Nanobody variants against a Lentzea acyl carrier protein

The target is an acyl carrier protein from Lentzea.

Target sequence: MSEVFVEVADLVGQVTDLPAEEIAADARFDSLANWTSYDALRLLTGIEQKFAVRLDLQEYFAIKDVGGLVAAVASAQEKSG

Starting nanobody sequence: QVQLQESGGGLVQPGGSLRLSCAASGDISRINYMGWYRQAPGHQRELVAVKGRDGNTFYTESVKGRFTISRDNARKMVYLQMNSLKPEDTAVYYCNALRVWIVPGRLGSDDYWGQGTQVTVSS

The predicted pose of the binder on its target:
């Protein structure tokens, strides 16, 4: 739907080796195949590079679904110049 | 090319302390996150702690308040101070450095791991 969502879903799919079109906004990370704490860190690093943002690690690892990550990215973009 | 070498593992009694060290060699200028993972027999390797260049830090819940990660970027060192050790902390501990790169439509990663250092907490 949003450009941020599309790009986040694309990165999630690449990290998990899942088709991006199968990644729904309410998809929980702990329900995705191949999801590990290492994949979570790879995703974070990709997100920070793609969107030129920095996310708080404690908050990032507490995010449970793709929609929550999209909201965090959008919030971080509002703070960046 | 980045190379990582851990040291400081060993056998300790419950309640004891250990300090793990990870020496990096090579160019770490493009590495933001460095940290520690552990793997016990029959389990997946799990994140213990990670620290970014800017001081951004995460600890897995089971080690909060007991473990402290620190970095010395000038010396290319990462440390894990492990206090109040429990038998469930028994594992091989790996140092990790992660470089992620993006081209249009593609995410790749260069991940660097040390050889691992055994930590055993005997009950």
């Amino acid at each position: 739907m949003s450009e941020v969502f599309v790009e986040v879903a694309d990165l999630v799919g690449q990290v998990t080796d899942l088709p991006a079109e199968e990644i729904a906004a309410d998809a929980r990370f702990d329900s995705l195949a191949n999801w590990t704490s290492y994949d979570a860190l790879r995703l974070l690093t990709g997100i920070e590079q793609k969107f030129a943002v920095r996310l708080d690690l404690q908050e990032y690892f507490a995010i449970k679904d793709v929609g929550g990550l999209v909201a965090a990215v959008a919030s971080a973009q509002e703070k960046s110049g | 090319q980045v190379q990582l070498q851990e040291s400081g593992g060993g056998l300790v009694q419950p309640g004891g302390s250990l300090r793990l060290s990870c020496a990096a060699s090579g160019d770490i200028s493009r590495i933001n996150y460095m940290g520690w993972y552990r793997q016990a027999p029959g389990h997946q390797r799990e994140l213990v702690a990670v620290k970014g260049r800017d001081g951004n830090t995460f600890y897995t819940e089971s080690v909060k308040g007991r473990f402290t990660i620190s970095r010395d970027n000038a010396r290319k060192m990462v440390y894990l101070q492990m206090n109040s050790l429990k038998p469930e902390d028994t594992a091989v501990y790996y140092c990790n450095a992660l470089r992620v790169w993006i081209v249009p439509g593609r995410l790749g990663s260069d991940d660097y791991w040390g050889q691992g250092t055994q930590v055993t907490v005997s009950s």

The structures and binding effects described here are all model predictions, and experiments might show something different.

The first variant combines Y33->H, F58->V and L98->Q (numbered sequentially along the nanobody), and predicted affinity is far lower. In the starting binder, Y33 lies against target L41, L44 and L57 and hydrogen-bonds to E48. F58 covers target L57 and F61, and L98 meets target Y38, L41 and R42. The variant cannot be placed reliably, plausibly because so much hydrophobic packing is removed at once.

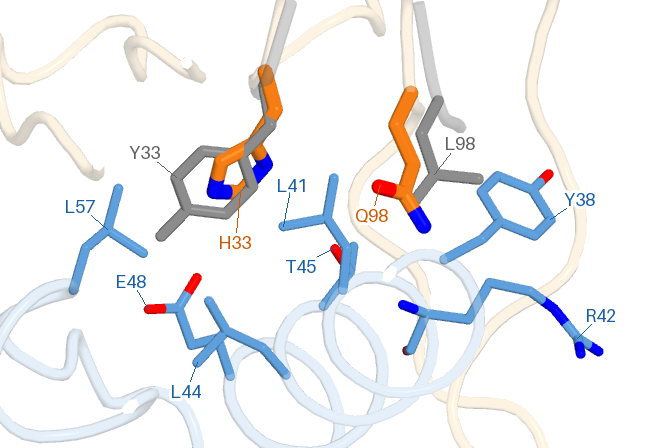
Y33->H and L98->Q overlaid on the earlier pose near target Y38, L41 and E48, with old side chains gray, new ones orange and target residues blue. In every panel, a dashed line is a polar contact in that particular model; a bond that most other predictions lack is treated as absent in the text.

With N56->Y, N96->G and V100->I, computed binding goes down sharply. Binder N56 originally hydrogen-bonds to the target backbone at L55 and L57, N96 grazes target Y38, and V100 rests on target T45. No dependable pose emerges. A tyrosine may be too large for the space the amide occupies, though its share cannot be separated.

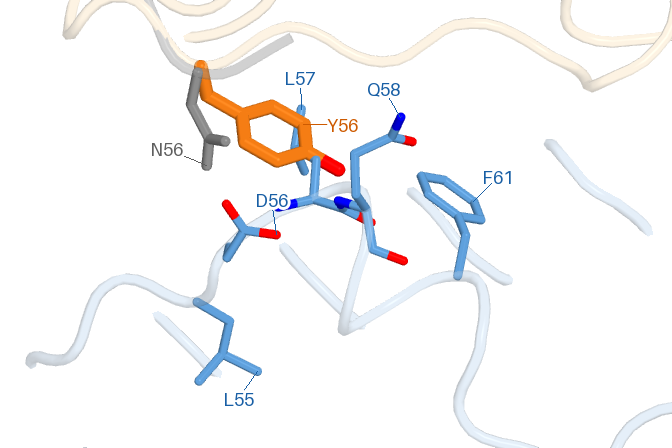
N56->Y overlaid on the earlier pose near target L55, D56 and L57.

Y33->P, F58->T and Y59->H are expected to reduce affinity greatly. Binder Y59 has no stable contact to lose, but both rings that cover target L57 are again removed, and again the placement is uncertain. Proline may also distort the strand leaving CDR1.

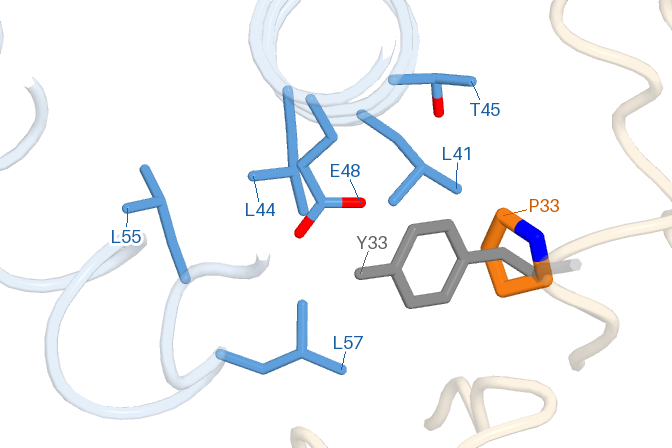
Y33->P overlaid on the earlier pose near target L41, L44, E48 and L57.

For Y59->P, W101->F and G105->K, the predicted effect is negative. Binder positions 101 and 105 only brush target Q49 and Q14, before and after, and P59 just reaches target Q58. These contacts do not explain the result; adding a proline and removing a glycine could instead alter the backbone.

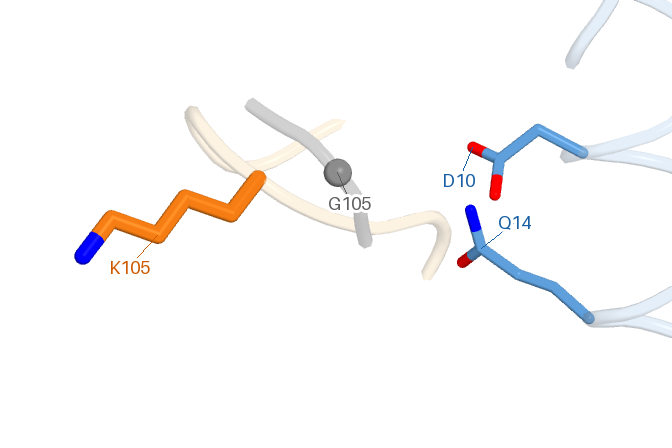
G105->K with target D10 and Q14.

Predicted affinity is lower with Y33->N, N96->F and V100->H. The new F96 reaches target L41, but N33 keeps only glancing contacts where tyrosine packed and hydrogen-bonded. H100 likewise gives up valine's packing on target T45 and its backbone bond to Q49. The added ring apparently cannot make up for these losses.

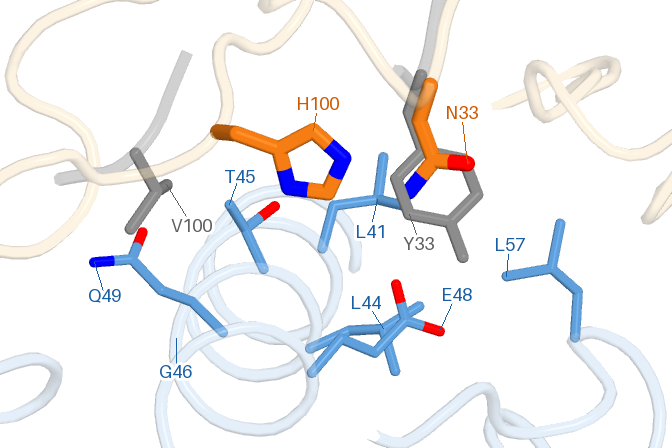
Y33->N and V100->H with target L44, T45, E48 and Q49.

F58->W, I102->L and D110->A are expected to enhance affinity, and this variant replaces the starting design as the current lead. W58 keeps target L57 and F61 covered and extends its larger ring to Q58. L102 leaves target G46 but stays on Q49 and K50, adding a backbone hydrogen bond to Q49. Position 110 has no lasting contact in either form. Either the broader aromatic face or the new bond could help, even as binder Y33 loses target L44 and E48.

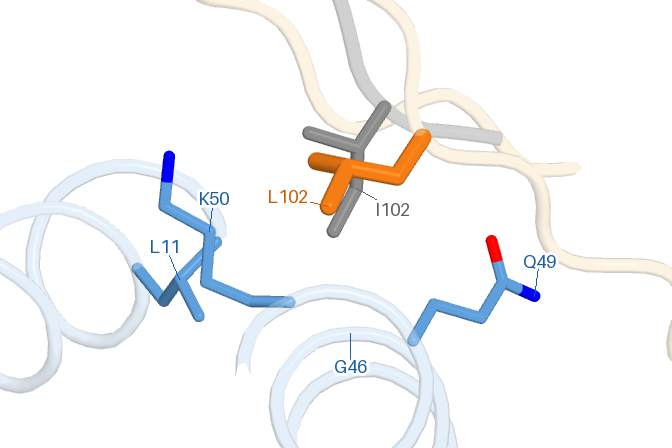
I102->L with target G46, Q49 and K50.

When I28->Y, G52->I and D111->E are added to the current lead, computed binding goes down. Binder positions 28 and 52 stay clear of the target, while E111 still lies against target Y38 without aspartate's hydrogen bond. In CDR2, D54 loses packing on target R54 and N56 loses its bond to target L55, so the bulk at 52 may be displacing that loop.

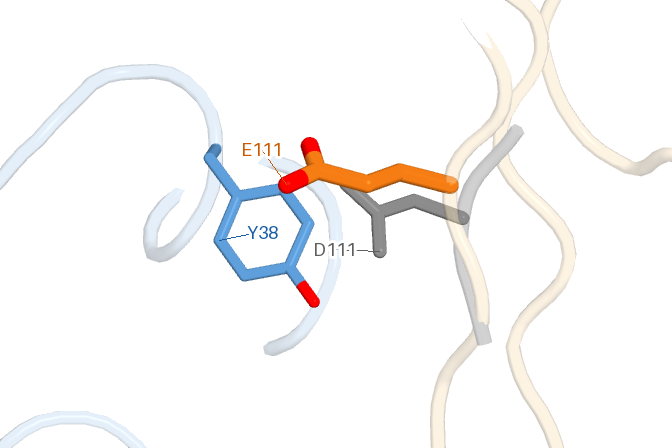
D111->E with target Y38.

The predicted effect of N56->F, L98->I and D111->E is strongly negative. F56 lies along target L55, D56 and L57, but its ring cannot supply asparagine's hydrogen bonds to the backbone there. I98 loses target R42, and E111 loses the bond to target Y38. Binder D54 also comes near target E48, so charge repulsion may add to the cost of covering polar backbone groups.

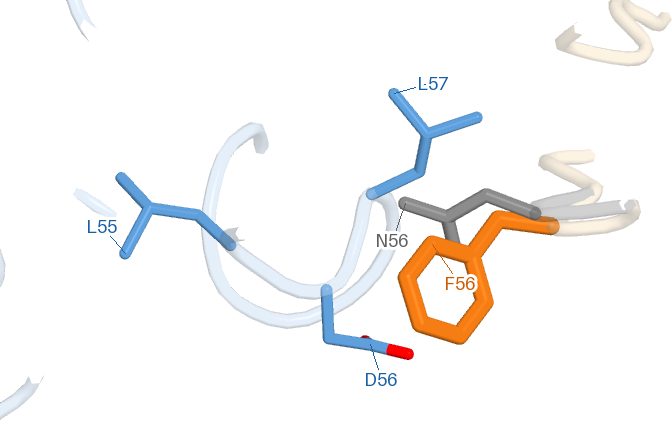
N56->F with target L55, D56 and L57.

D54->Q, N56->R and S109->Q give lower predicted affinity. Q54 exchanges a salt bridge to target R54 for a hydrogen bond. R56 pairs with target E48, but drops the bond to L57 and brings its positive charge close to that same R54. This less favorable setting for the target arginine seems to outweigh Q109 bonding to both target Y38 and R42, where serine bonded only to R42.

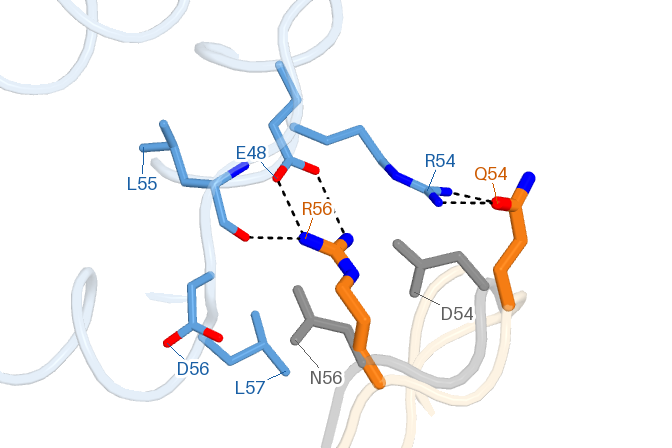
N56->R and D54->Q with target E48, R54 and L55.

N32->S, D54->E and G105->P are expected to reduce affinity. E54 preserves the salt bridge to target R54 but not the packing, S32 largely withdraws from target T45, and P105 loses a faint contact with target Q14. Binder N56 also loses its bonds to the target backbone, suggesting that keeping the charge is not enough to keep CDR2 seated.

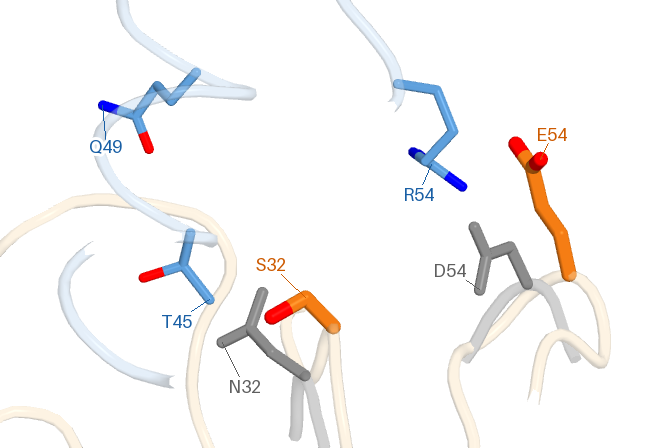
D54->E and N32->S with target T45, Q49 and R54.

Computed binding goes down steeply with Y33->S, D54->Q and V100->I. I100 reproduces valine's contacts, so suspicion falls on the other replacements. Serine is too short to reach target L41 and L57 as tyrosine did, and neutral Q54 touches target R54 without a salt bridge. Binder N56 again lets go of the target backbone.

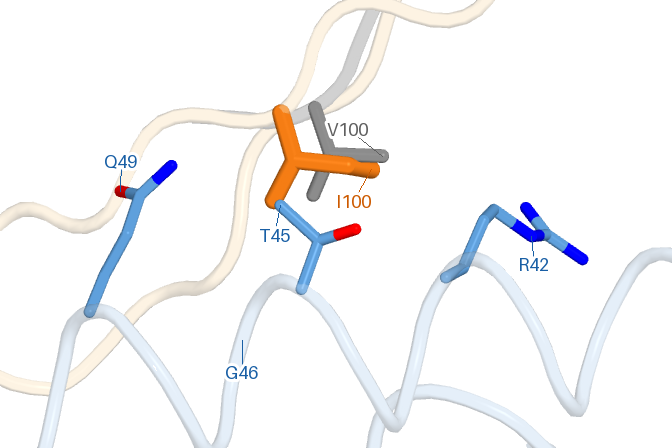
V100->I with target R42, T45 and Q49.

With Y33->W, Y59->F and L98->F, predicted affinity is lower. W33 adds packing on target L44 and a hydrogen bond to T45, and position 59 remains peripheral. F98 keeps target Y38 and L41 but loses R42, which also loses its bond from binder S109. Larger rings may fit poorly around target L41, although the contacts do not establish this.

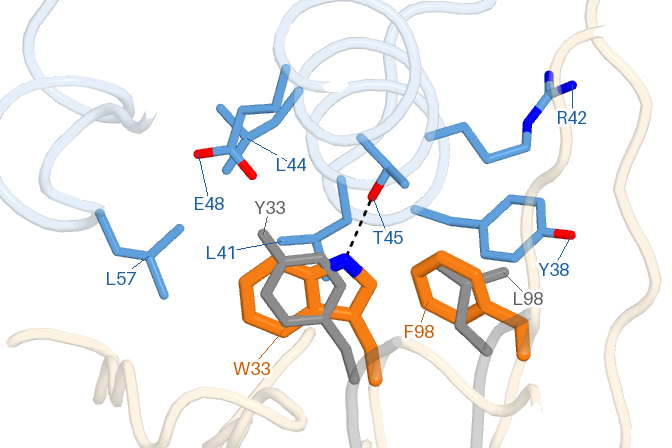
Y33->W and L98->F with target Y38, L41, R42 and T45.

With L98->I, P104->A and D111->E, computed binding goes up, and all three carry forward in the current lead. I98 holds target Y38 and L41 but releases R42, E111 keeps only its packing on Y38, and position 104 stays off the target. Binder S109 switches its hydrogen bond from target R42 to Y38, binder Y37 bonds to target S37, and L107 gains target L11. Removing the proline may let CDR3 settle differently. The earlier variant sharing I98 and E111 had N56->F in place of P104->A, which points to harm from F56, help from A104, or both.

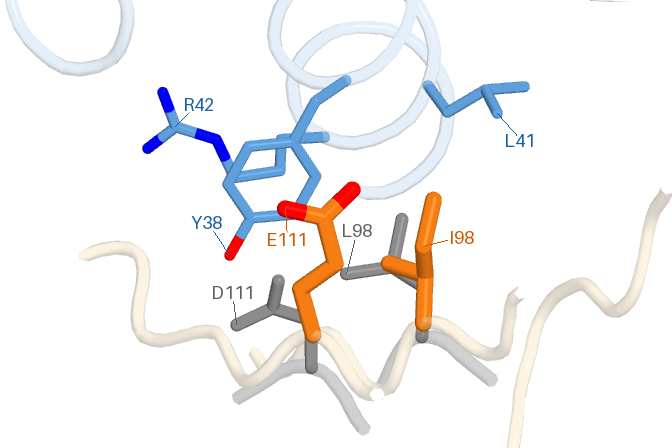
L98->I and D111->E with target Y38, L41 and R42.

Y33->F, N56->I and L107->Y are expected to reduce affinity substantially. Y107 spreads beyond leucine's target partners, L11 and Q14, to reach V15 and bond to the backbone of R42, L43 and G46. However, I56 cannot make asparagine's hydrogen bonds, and F33 lacks the hydroxyl and shifts from target L57 to L44. The extra contacts at 107 either fail to compensate or bring strain of their own.

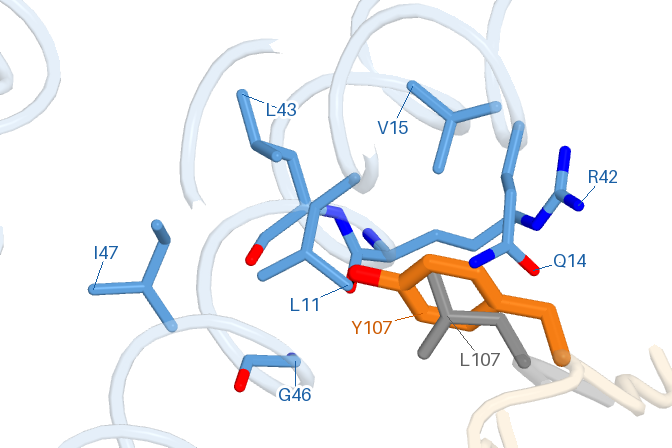
L107->Y with target L11, Q14, V15, R42 and G46.

Predicted affinity is much lower for L102->K, S109->M and A110->W. K102 abandons leucine's contacts with target Q49 and K50, perhaps repelled by the target lysine. M109 stays on target R42 but loses serine's hydrogen bond and packing with Y38, and W110 finds no steady partner in return.

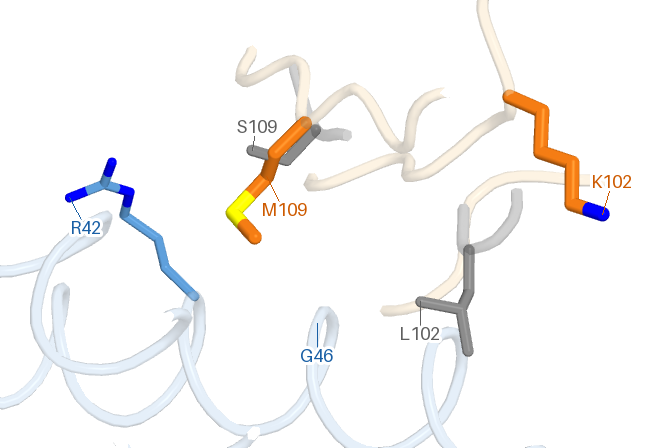
S109->M and L102->K near target R42 and G46, with the old binder overlaid on the new pose.

T57->W, L107->A and E111->Y have a large negative predicted effect. W57 firms up a marginal contact with target Q58, and Y111 adds target R42 to its Y38 contact. A107, though, loses target L11 and Q14 and sits by Q49 instead. Binder I98 and V100 also lose packing, as if shortening 107 lets CDR3 slip.

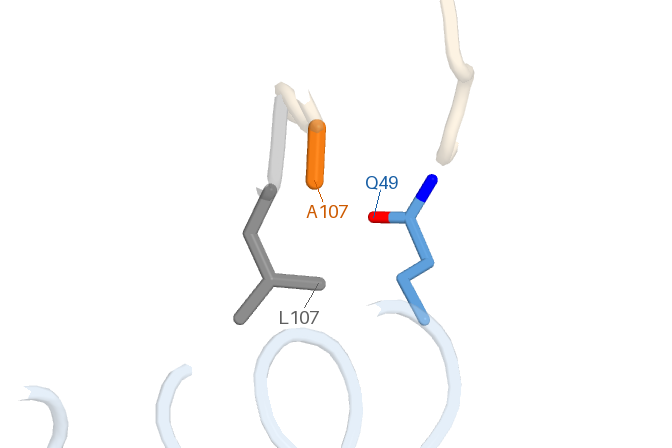
L107->A near target Q49, with the old binder overlaid on the new pose.

For N56->S, S109->D and A110->D, computed binding goes down. S56 still touches target L57 but lacks asparagine's backbone bonds. D109 keeps the bond to target Y38 and gains a salt bridge to R42, while position 110 stays marginal. Stripping water from the new carboxylate may cost more than the bridge returns, but the contacts leave the cause open.

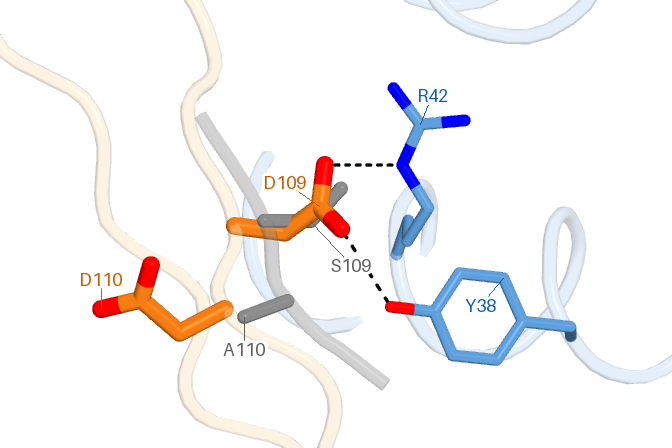
S109->D and A110->D with target Y38 and R42.

N56->S, I98->L and L107->I give higher predicted affinity, making this the current lead. I107 retains target L11 and the backbone bond to Q14 while adding G46, whose lack of a side chain suits close packing. L98 covers target Y38 and L41 as isoleucine did, and binder Y33 moves from target L57 to L44 and bonds to T45. S56 again lacks the backbone bonds, so they are dispensable here, and the aspartates become likelier causes of the previous decline.

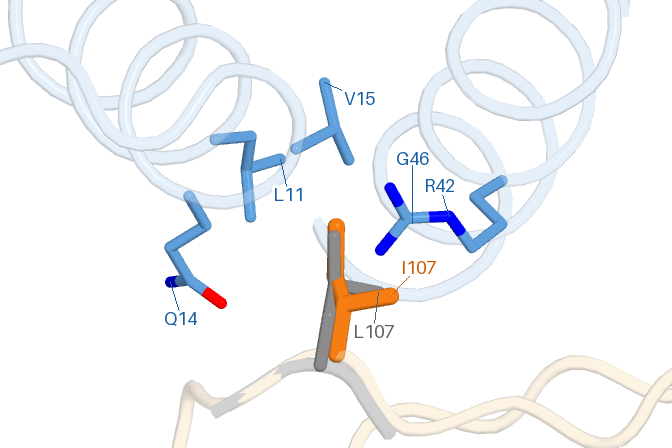
L107->I with target L11, Q14 and G46.

This last variant is the best overall, with predicted affinity far higher than at the start. It carries N56->S, F58->W, I102->L, P104->A, L107->I, D110->A and D111->E.

Final sequence: QVQLQESGGGLVQPGGSLRLSCAASGDISRINYMGWYRQAPGHQRELVAVKGRDGSTWYTESVKGRFTISRDNARKMVYLQMNSLKPEDTAVYYCNALRVWLVAGRIGSAEYWGQGTQVTVSS

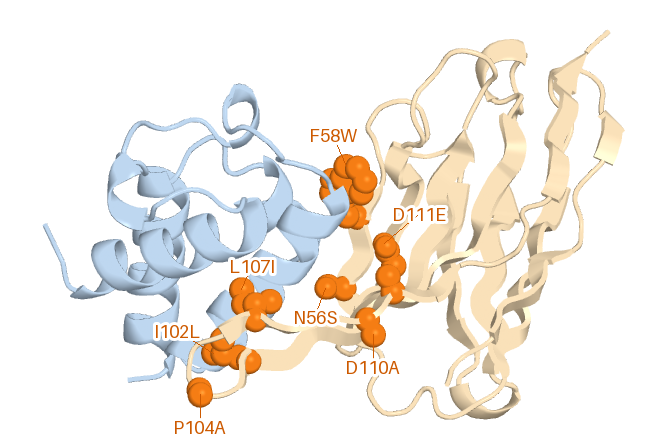
The final complex, with the target pale blue, the binder pale orange and side chains that differ from the start as orange spheres.

The predictions favor a binder that covers the target's hydrophobic helical surface with tyrosine at 33 against L41 and L44, tryptophan at 58 against F61, and leucine or isoleucine at 98 against Y38 and L41. Along CDR3 they favor aliphatic side chains: V100 on target R42 and T45, L102 on target Q49 and K50, and I107 on target L11 and G46, with the loop backbone bonding to target Q49 and Q14. Around these, binder D54 pairs with target R54, S109 and E111 meet target Y38, and a small polar residue at 56 fits beside target L57.

Because the replacements come in groups, individual preferences remain inferences. Still, the predictions argue against replacing binder Y33 or D54, shrinking 58 or 107, putting a bulky residue at 56, or introducing a positive charge at 102, and they often disfavor variants that gain new contacts at the expense of existing ones.